Side-chain recognition between a nanobody and a DUF2493 protein

The target is a DUF2493 domain-containing protein from Pseudomonadota: MRLLICAGRHYADSGHCRRVLDAFQRAHPVRVLIHGGNRHLGGEIEEWAREQGIDLVRYPPNWQRHGKSAERLRNHFMLRDSRPDVVIALPGGEDTEELLAQARAAGLQTLSLATPNTTHPL

The starting binder is a 118-residue nanobody: EVQLVESGGGLVQPGRSLTLSCAASGFTFSSYQMGWYRQAPGKQRELVAAIFDELILNADSVKGRFTISRDNAKNSIYLQMNSLRPEDTALYYCARGGQYRGRDGAVWGQGTQVTVSS

Here is the predicted structure of the unmutated complex.
Amino acid sequence: MRLLICAGRHYADSGHCRRVLDAFQRAHPVRVLIHGGNRHLGGEIEEWAREQGIDLVRYPPNWQRHGKSAERLRNHFMLRDSRPDVVIALPGGEDTEELLAQARAAGLQTLSLATPNTTHPL
Amino acid sequence: EVQLVESGGGLVQPGRSLTLSCAASGFTFSSYQMGWYRQAPGKQRELVAAIFDELILNADSVKGRFTISRDNAKNSIYLQMNSLRPEDTALYYCARGGQYRGRDGAVWGQGTQVTVSS
């Protein structure tokens, strides 16, 4: 399975990221991991893939050429070029919603985390 | 023998709710990721929701409407489905996740049909 994982540019919880990847891998053997090179998580994502023996593909934004549009243009190219089977979005707000919208328009399955909710402290 | 038995499917009107249940046996239930999958006619089987410990993944198509839960004491998982839509019509499967590089493969139930129609 070709897995694309993304997060907002400010999401930095590497422990949470690793738990998500582990959980998904247990249900669906991942052979290729695709990511956009998030500064806080890129290293953790790549370390996780190396530990699992999974191939990596990275798609960094071209900030110098595209400025504010760099991530959106990267997302469009990444989805077309990498051909993921599934997209997982970690918390990221509008950054991740835009990628998810493009992925859904391309007919890809998209998954999101349920926000942890303290409903009843017993 | 590992067994997963789904129940709670049926025919319902749009906007209504259903709760699916899955009873598991034959393995150490608390040690495995569990999930709900669905397959609509002519489509590939897709993940609806998965749960491991406190971690929950949802398909975006059901986010905010469906809630997976787990009761380790009863060896069961549930899927609360609210605000049902015709596009939720599918055969719903309970699944136990396999182990990466382990010998335990994924295990599937026989499925329970959910039909959402006027």

The site combines a target helix, carrying Arg19 through Ala27, with a strand around Thr110 to Leu113. The binder's CDR2 pairs with the strand through backbone hydrogen bonds and reaches across to the helix, which CDR1 and CDR3 also touch. Numbering is sequential along each chain and follows no antibody scheme. All structures are predicted, and every judgment of binding is computed from them rather than measured.

The first round makes Leu55Ile/Asn58Lys in CDR2. Binder Leu55 rests against target Arg19 and Val20, while Asn58 shares a backbone hydrogen bond with target Ser112. The variant is predicted to bind better than the start and becomes the running best. Both new residues keep the old contacts, which leaves the gain unexplained.

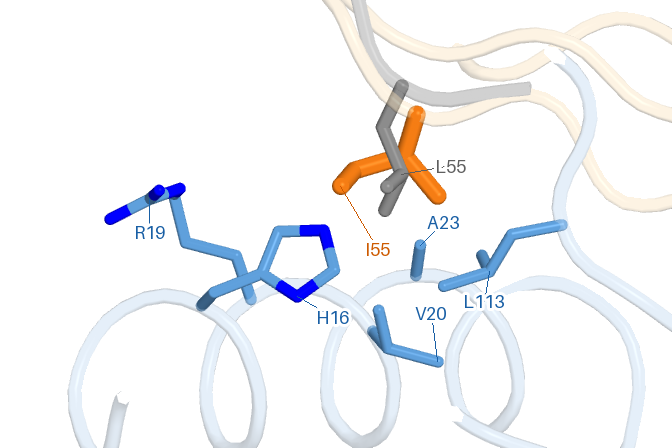
Leu55Ile beside target Arg19 and Val20, with the old side chain gray, the new one orange and target residues blue. Dashes in these pictures mark polar contacts in a single prediction; the discussion ignores those that don't recur across predictions.

Round two makes Leu57Tyr, replacing a CDR2 leucine that lies against target Phe24 and Leu113. Following this edit, the binder is expected to bind far less tightly. It cannot be placed reliably on the target, so its contacts are unknown. The ring may be too bulky for the space between helix and strand.

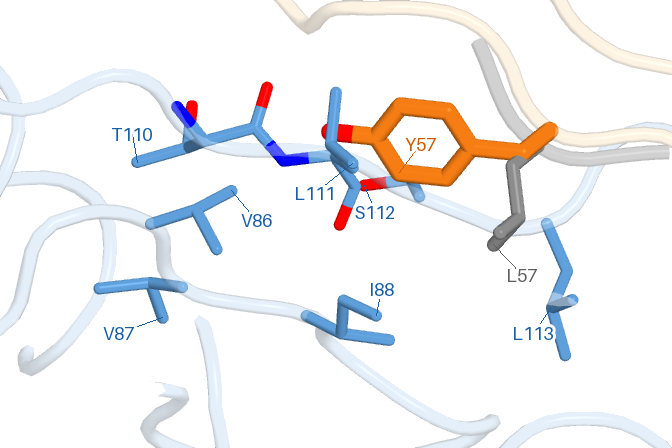
Leu57Tyr, overlaid on the earlier pose, near target Ile88, Leu111 and Leu113.

Round three makes Phe52Tyr/Ala59Ser in CDR2. Phe52 leans on target Arg26, and Ala59 grazes target Gln109 to Leu111. Against the running best, the variant roughly ties on predicted affinity and is set aside. Tyr52 touches Ala23 and Arg26 and hydrogen-bonds to the latter, while Ser59 bonds to Gln109. These bonds may only repay the cost of displacing water.

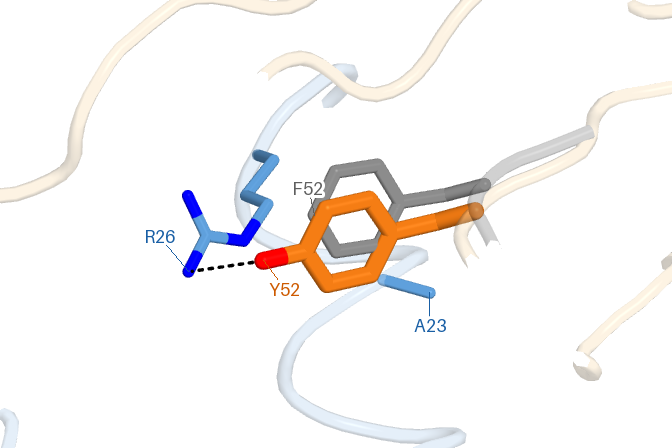
Phe52Tyr beside target Ala23 and Arg26.

Round four makes Phe52Trp/Arg101Asn. Phe52 sits on target Arg26, and CDR3 Arg101 only brushes target Glu51. The pair appears detrimental to modelled binding. Trp52 meets Ala23 instead, Asn101 finds no stable partner, and the binder shifts, losing the backbone bond from its Gly98 to Arg26. The larger indole may fit awkwardly, although either edit could be responsible.

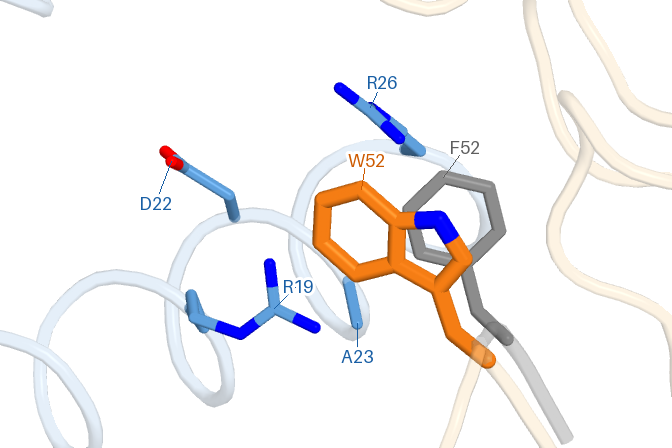
Phe52Trp near target Arg19, Asp22, Ala23 and Arg26.

Round five makes Ile55Leu/Gly105Pro. Ile55 contacts target Arg19 and Val20, whereas CDR3 Gly105 has no lasting contact. The result is likely a poorer binder than the running best, by prediction. Leu55 adds target His16, binder Leu57 adds target Leu111, and Pro105 remains unengaged. The contacts do not explain the loss, which could reflect altered branching at 55 or a constrained CDR3.

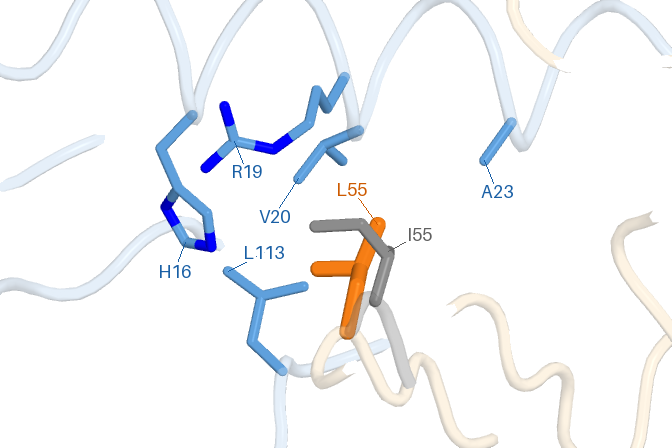
Ile55Leu near target His16, Arg19 and Val20.

Round six makes Lys58Gln/Gly98Met. Both old residues bond backbone to backbone, Lys58 with target Ser112 and CDR3 Gly98 with target Arg26. With these edits the binder is expected to bind more tightly, and it becomes the running best. Both bonds persist, while Gln58 reaches target Ala114 and Met98 lies across target Arg26 and Pro29. Binder Gln33 also gains contact with Arg26, and Ile55 with Ala23. Methionine plausibly covers nonpolar surface that glycine leaves open, though this round does not separate the edits.

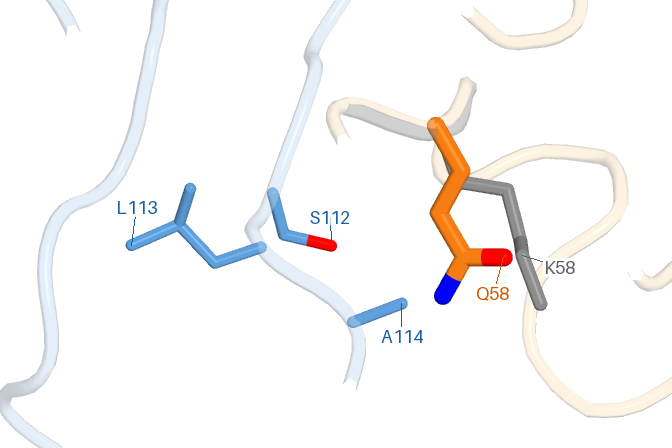
Lys58Gln beside target Ser112, Leu113 and Ala114.

Round seven makes Leu57Gln, where the leucine nestles among target Phe24, Ile88 and Leu113. The variant loses heavily to the running best on predicted affinity. No dependable binding arrangement emerges. An amide probably finds no hydrogen-bond partners in this hydrophobic recess, and together with the tyrosine result, this suggests a need for a compact, nonpolar side chain.

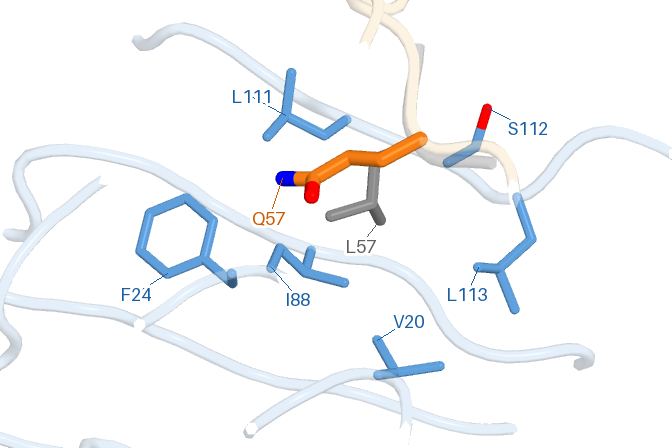
Leu57Gln, overlaid on the earlier pose, near target Phe24, Ile88 and Leu113.

Round eight makes Phe52Trp/Tyr100Asn. Phe52 rests on target Arg26, which CDR3 Tyr100 only skims. In the prediction, the combination appears detrimental to binding. Trp52 contacts Ala23 and Arg26, and Asn100 settles against Arg26, but binder Gln33 and Met98 lose their packing on that arginine. Tryptophan may again disturb its neighbours, though it is not tested alone.

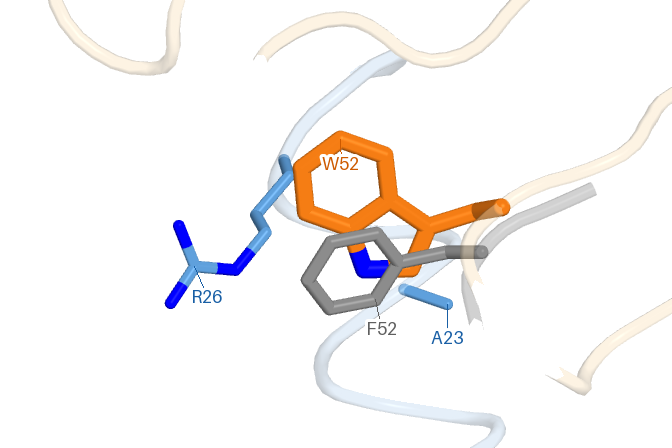
Phe52Trp beside target Ala23 and Arg26.

Round nine makes Glu54Tyr/Ile55Glu in CDR2. Glu54 forms a salt bridge with target Arg19, and Ile55 covers Arg19, Val20 and Ala23. The variant is predicted to be a far poorer binder. Glu55 takes over the salt bridge and hydrogen-bonds to target His16, while Tyr54 scarcely reaches target Pro121. Binder Gln33 loses its bond to Ala23 and its contact with Arg26, and Gln58 leaves Ala114. Relocating the charge seemingly cannot compensate for uncovering the helix's nonpolar face.

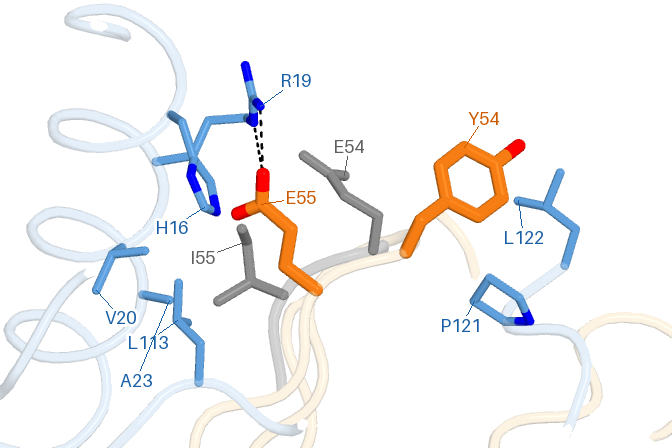
Glu54Tyr/Ile55Glu near target His16, Arg19, Val20 and Pro121.

Round ten makes Gln33Leu in CDR1. The glutamine touches target Ala23 and Arg26 and hydrogen-bonds to the Ala23 backbone. Following this edit, the binder is expected to bind far more tightly, and it becomes the running best. Leu33 gives up the bond but keeps both neighbours and adds Ala27, while binder Phe52 gains Ala23. An alanine-rich surface probably suits leucine better than an amide that is costly to bury.

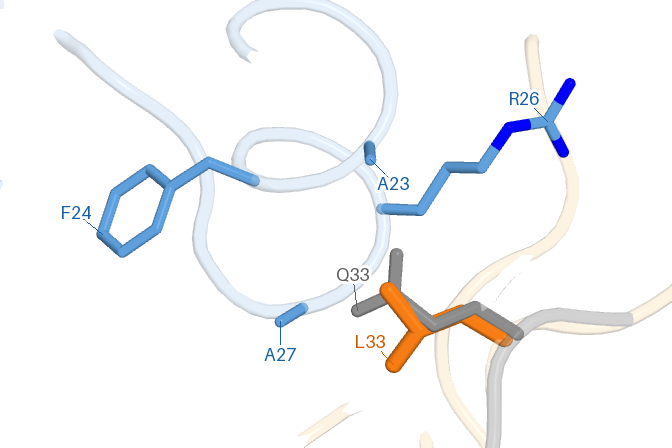
Gln33Leu beside target Ala23, Phe24, Arg26 and Ala27.

Round eleven makes Gln58Tyr/Met98Ala. Gln58 now holds only its backbone bond to target Ser112, while Met98 bonds to target Arg26 and covers it and Pro29. Against the running best, the variant loses by a wide margin on computed affinity. The backbone bonds survive, but Ala98 lacks methionine's packing. Tyr58 meets Ala114 and binder Lys63 engages Ser112 and Leu113, yet binder Leu57 parts from Ile88. Both losses of packing may matter.

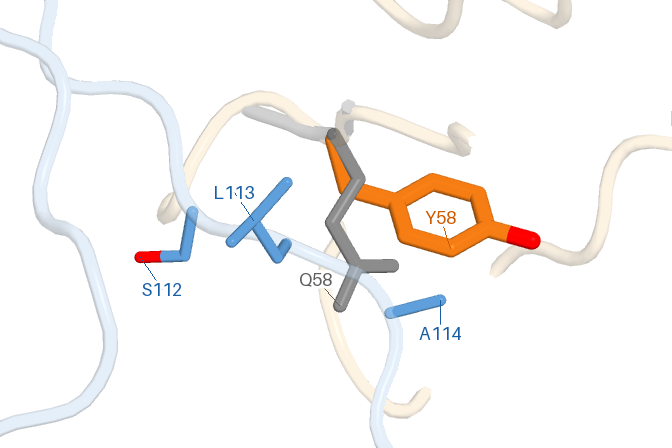
Gln58Tyr beside target Ser112, Leu113 and Ala114.

Round twelve makes Phe52Tyr/Tyr100Gln. Phe52 lies on target Ala23 and Arg26, and Tyr100 grazes target Arg26 and Gln52. The pair appears inconsequential for predicted binding and is not kept. Gln100 remains peripheral, and Tyr52 again adds a hydrogen bond to Arg26 without evident benefit. The six-membered ring common to phenylalanine and tyrosine probably does the useful work.

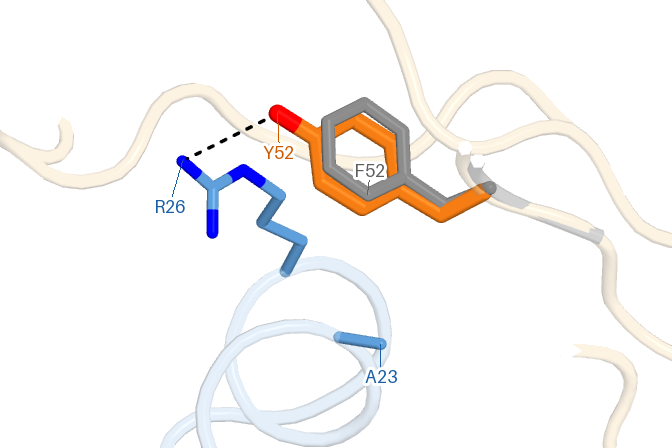
Phe52Tyr with target Ala23 and Arg26.

Round thirteen makes Met98Ala alone, shortening the side chain that spans target Arg26 and Pro29. The prediction is a poorer binder than the running best. Ala98 retains only the backbone bond, which supports a contribution from methionine's packing. The loss is smaller than in round eleven, suggesting that Gln58Tyr carries its own cost.

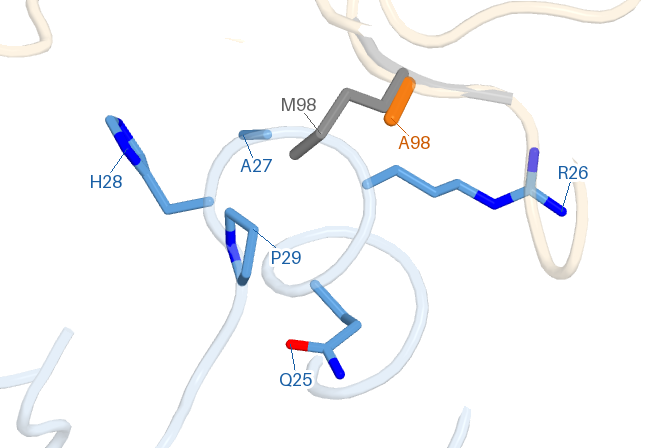
Met98Ala near target Arg26, His28 and Pro29.

Round fourteen makes Leu33Trp/Ile55Met. On the target helix, Leu33 contacts Ala23, Arg26 and Ala27, and Ile55 contacts Arg19, Val20 and Ala23. After these edits the binder is expected to bind far less tightly. Trp33 loses Arg26, and Met55 trades Ala23 for His16. Binder Phe52 comes away from Ala23 and Arg26, and Leu57 from Phe24. Both replacements are hydrophobic, so size or shape is the likelier problem, although their shares are unknown.

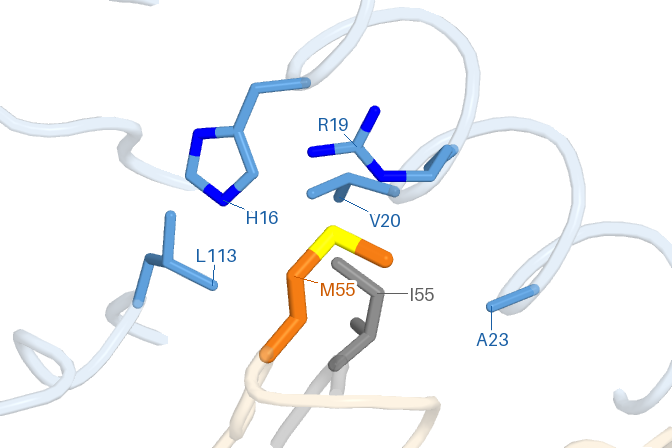
Ile55Met near target His16, Arg19, Val20 and Ala23.

Round fifteen makes Phe52His/Gln58Tyr. Phe52 covers target Ala23 and Arg26, and Gln58 pairs with the backbone of target Ser112. The variant loses to the running best on predicted affinity. His52 keeps the ring contacts and hydrogen-bonds to Arg26. Tyr58 adds Ala114 and binder Lys63 bonds to the Leu113 backbone, but binder Leu57 loses Phe24 and Ile88. The weaker hydrophobic packing may outweigh the new bonds.

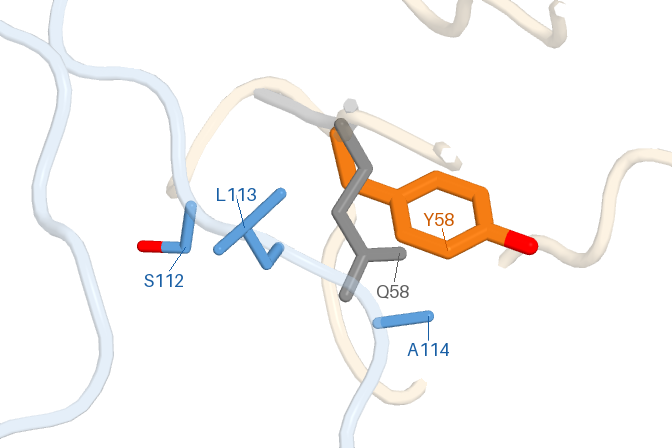
Gln58Tyr with target Ser112, Leu113 and Ala114.

Round sixteen makes Gln58Tyr/Tyr100Phe. Gln58 bonds to target Ser112, and Tyr100 lightly touches target Arg26 and Gln52. The edits appear detrimental to modelled binding. Phe100 sits more firmly on both neighbours, Tyr58 meets Ala114, and binder Lys63 again bonds to Leu113. As in every Tyr58 variant, binder Leu57 loses Ile88, so the tyrosine may unseat the adjacent leucine.

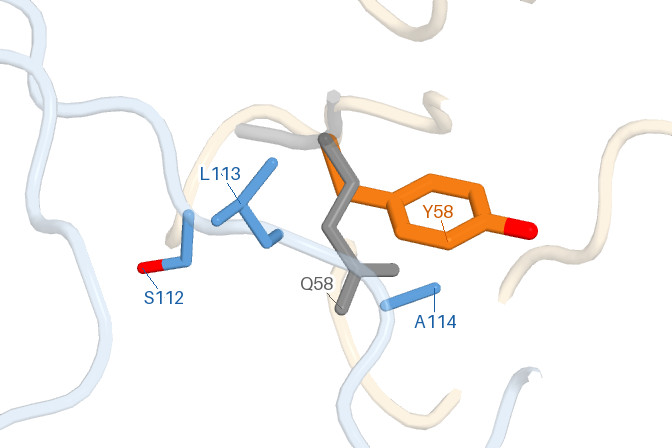
Gln58Tyr near target Ser112, Leu113 and Ala114.

The overall best is the round-ten design, which differs from the start by Gln33Leu/Leu55Ile/Asn58Gln/Gly98Met. It is predicted to bind far better than the start, with a confidently modelled interface. Its sequence is: EVQLVESGGGLVQPGRSLTLSCAASGFTFSSYLMGWYRQAPGKQRELVAAIFDEIILQADSVKGRFTISRDNAKNSIYLQMNSLRPEDTALYYCARGMQYRGRDGAVWGQGTQVTVSS

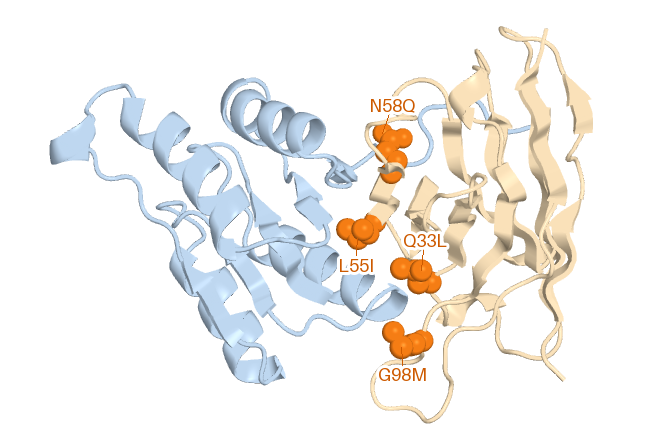
The final complex, with the target pale blue, the binder pale orange and side chains that differ from the start as orange spheres.

For this target, the predictions favor well-fitted nonpolar side chains alongside backbone pairing. Binder Leu33 suits the Ala23 and Ala27 surface, Leu57 fits among Phe24, Ile88 and Leu113, and Met98 spans Arg26 and Pro29. Single edits support each of these choices. Paired edits point less firmly to isoleucine at binder position 55, phenylalanine or tyrosine at 52, and glutamine at 58.

Around them, binder Ile56, Gln58 and Asp60 pair with the target backbone, Glu54 and Asp60 form salt bridges with target Arg19 and Arg104 respectively, and framework Tyr37 and Leu47 meet target His28 and Leu111, though none of these contacts is tested in isolation. The predictions disfavor tyrosine or glutamine at binder position 57 and very small residues at 98, and more tentatively tryptophan at 33 or 52, glutamate at 55 and tyrosine at 58. They favor preserving the hydrophobic fit over adding hydrogen bonds at its edge.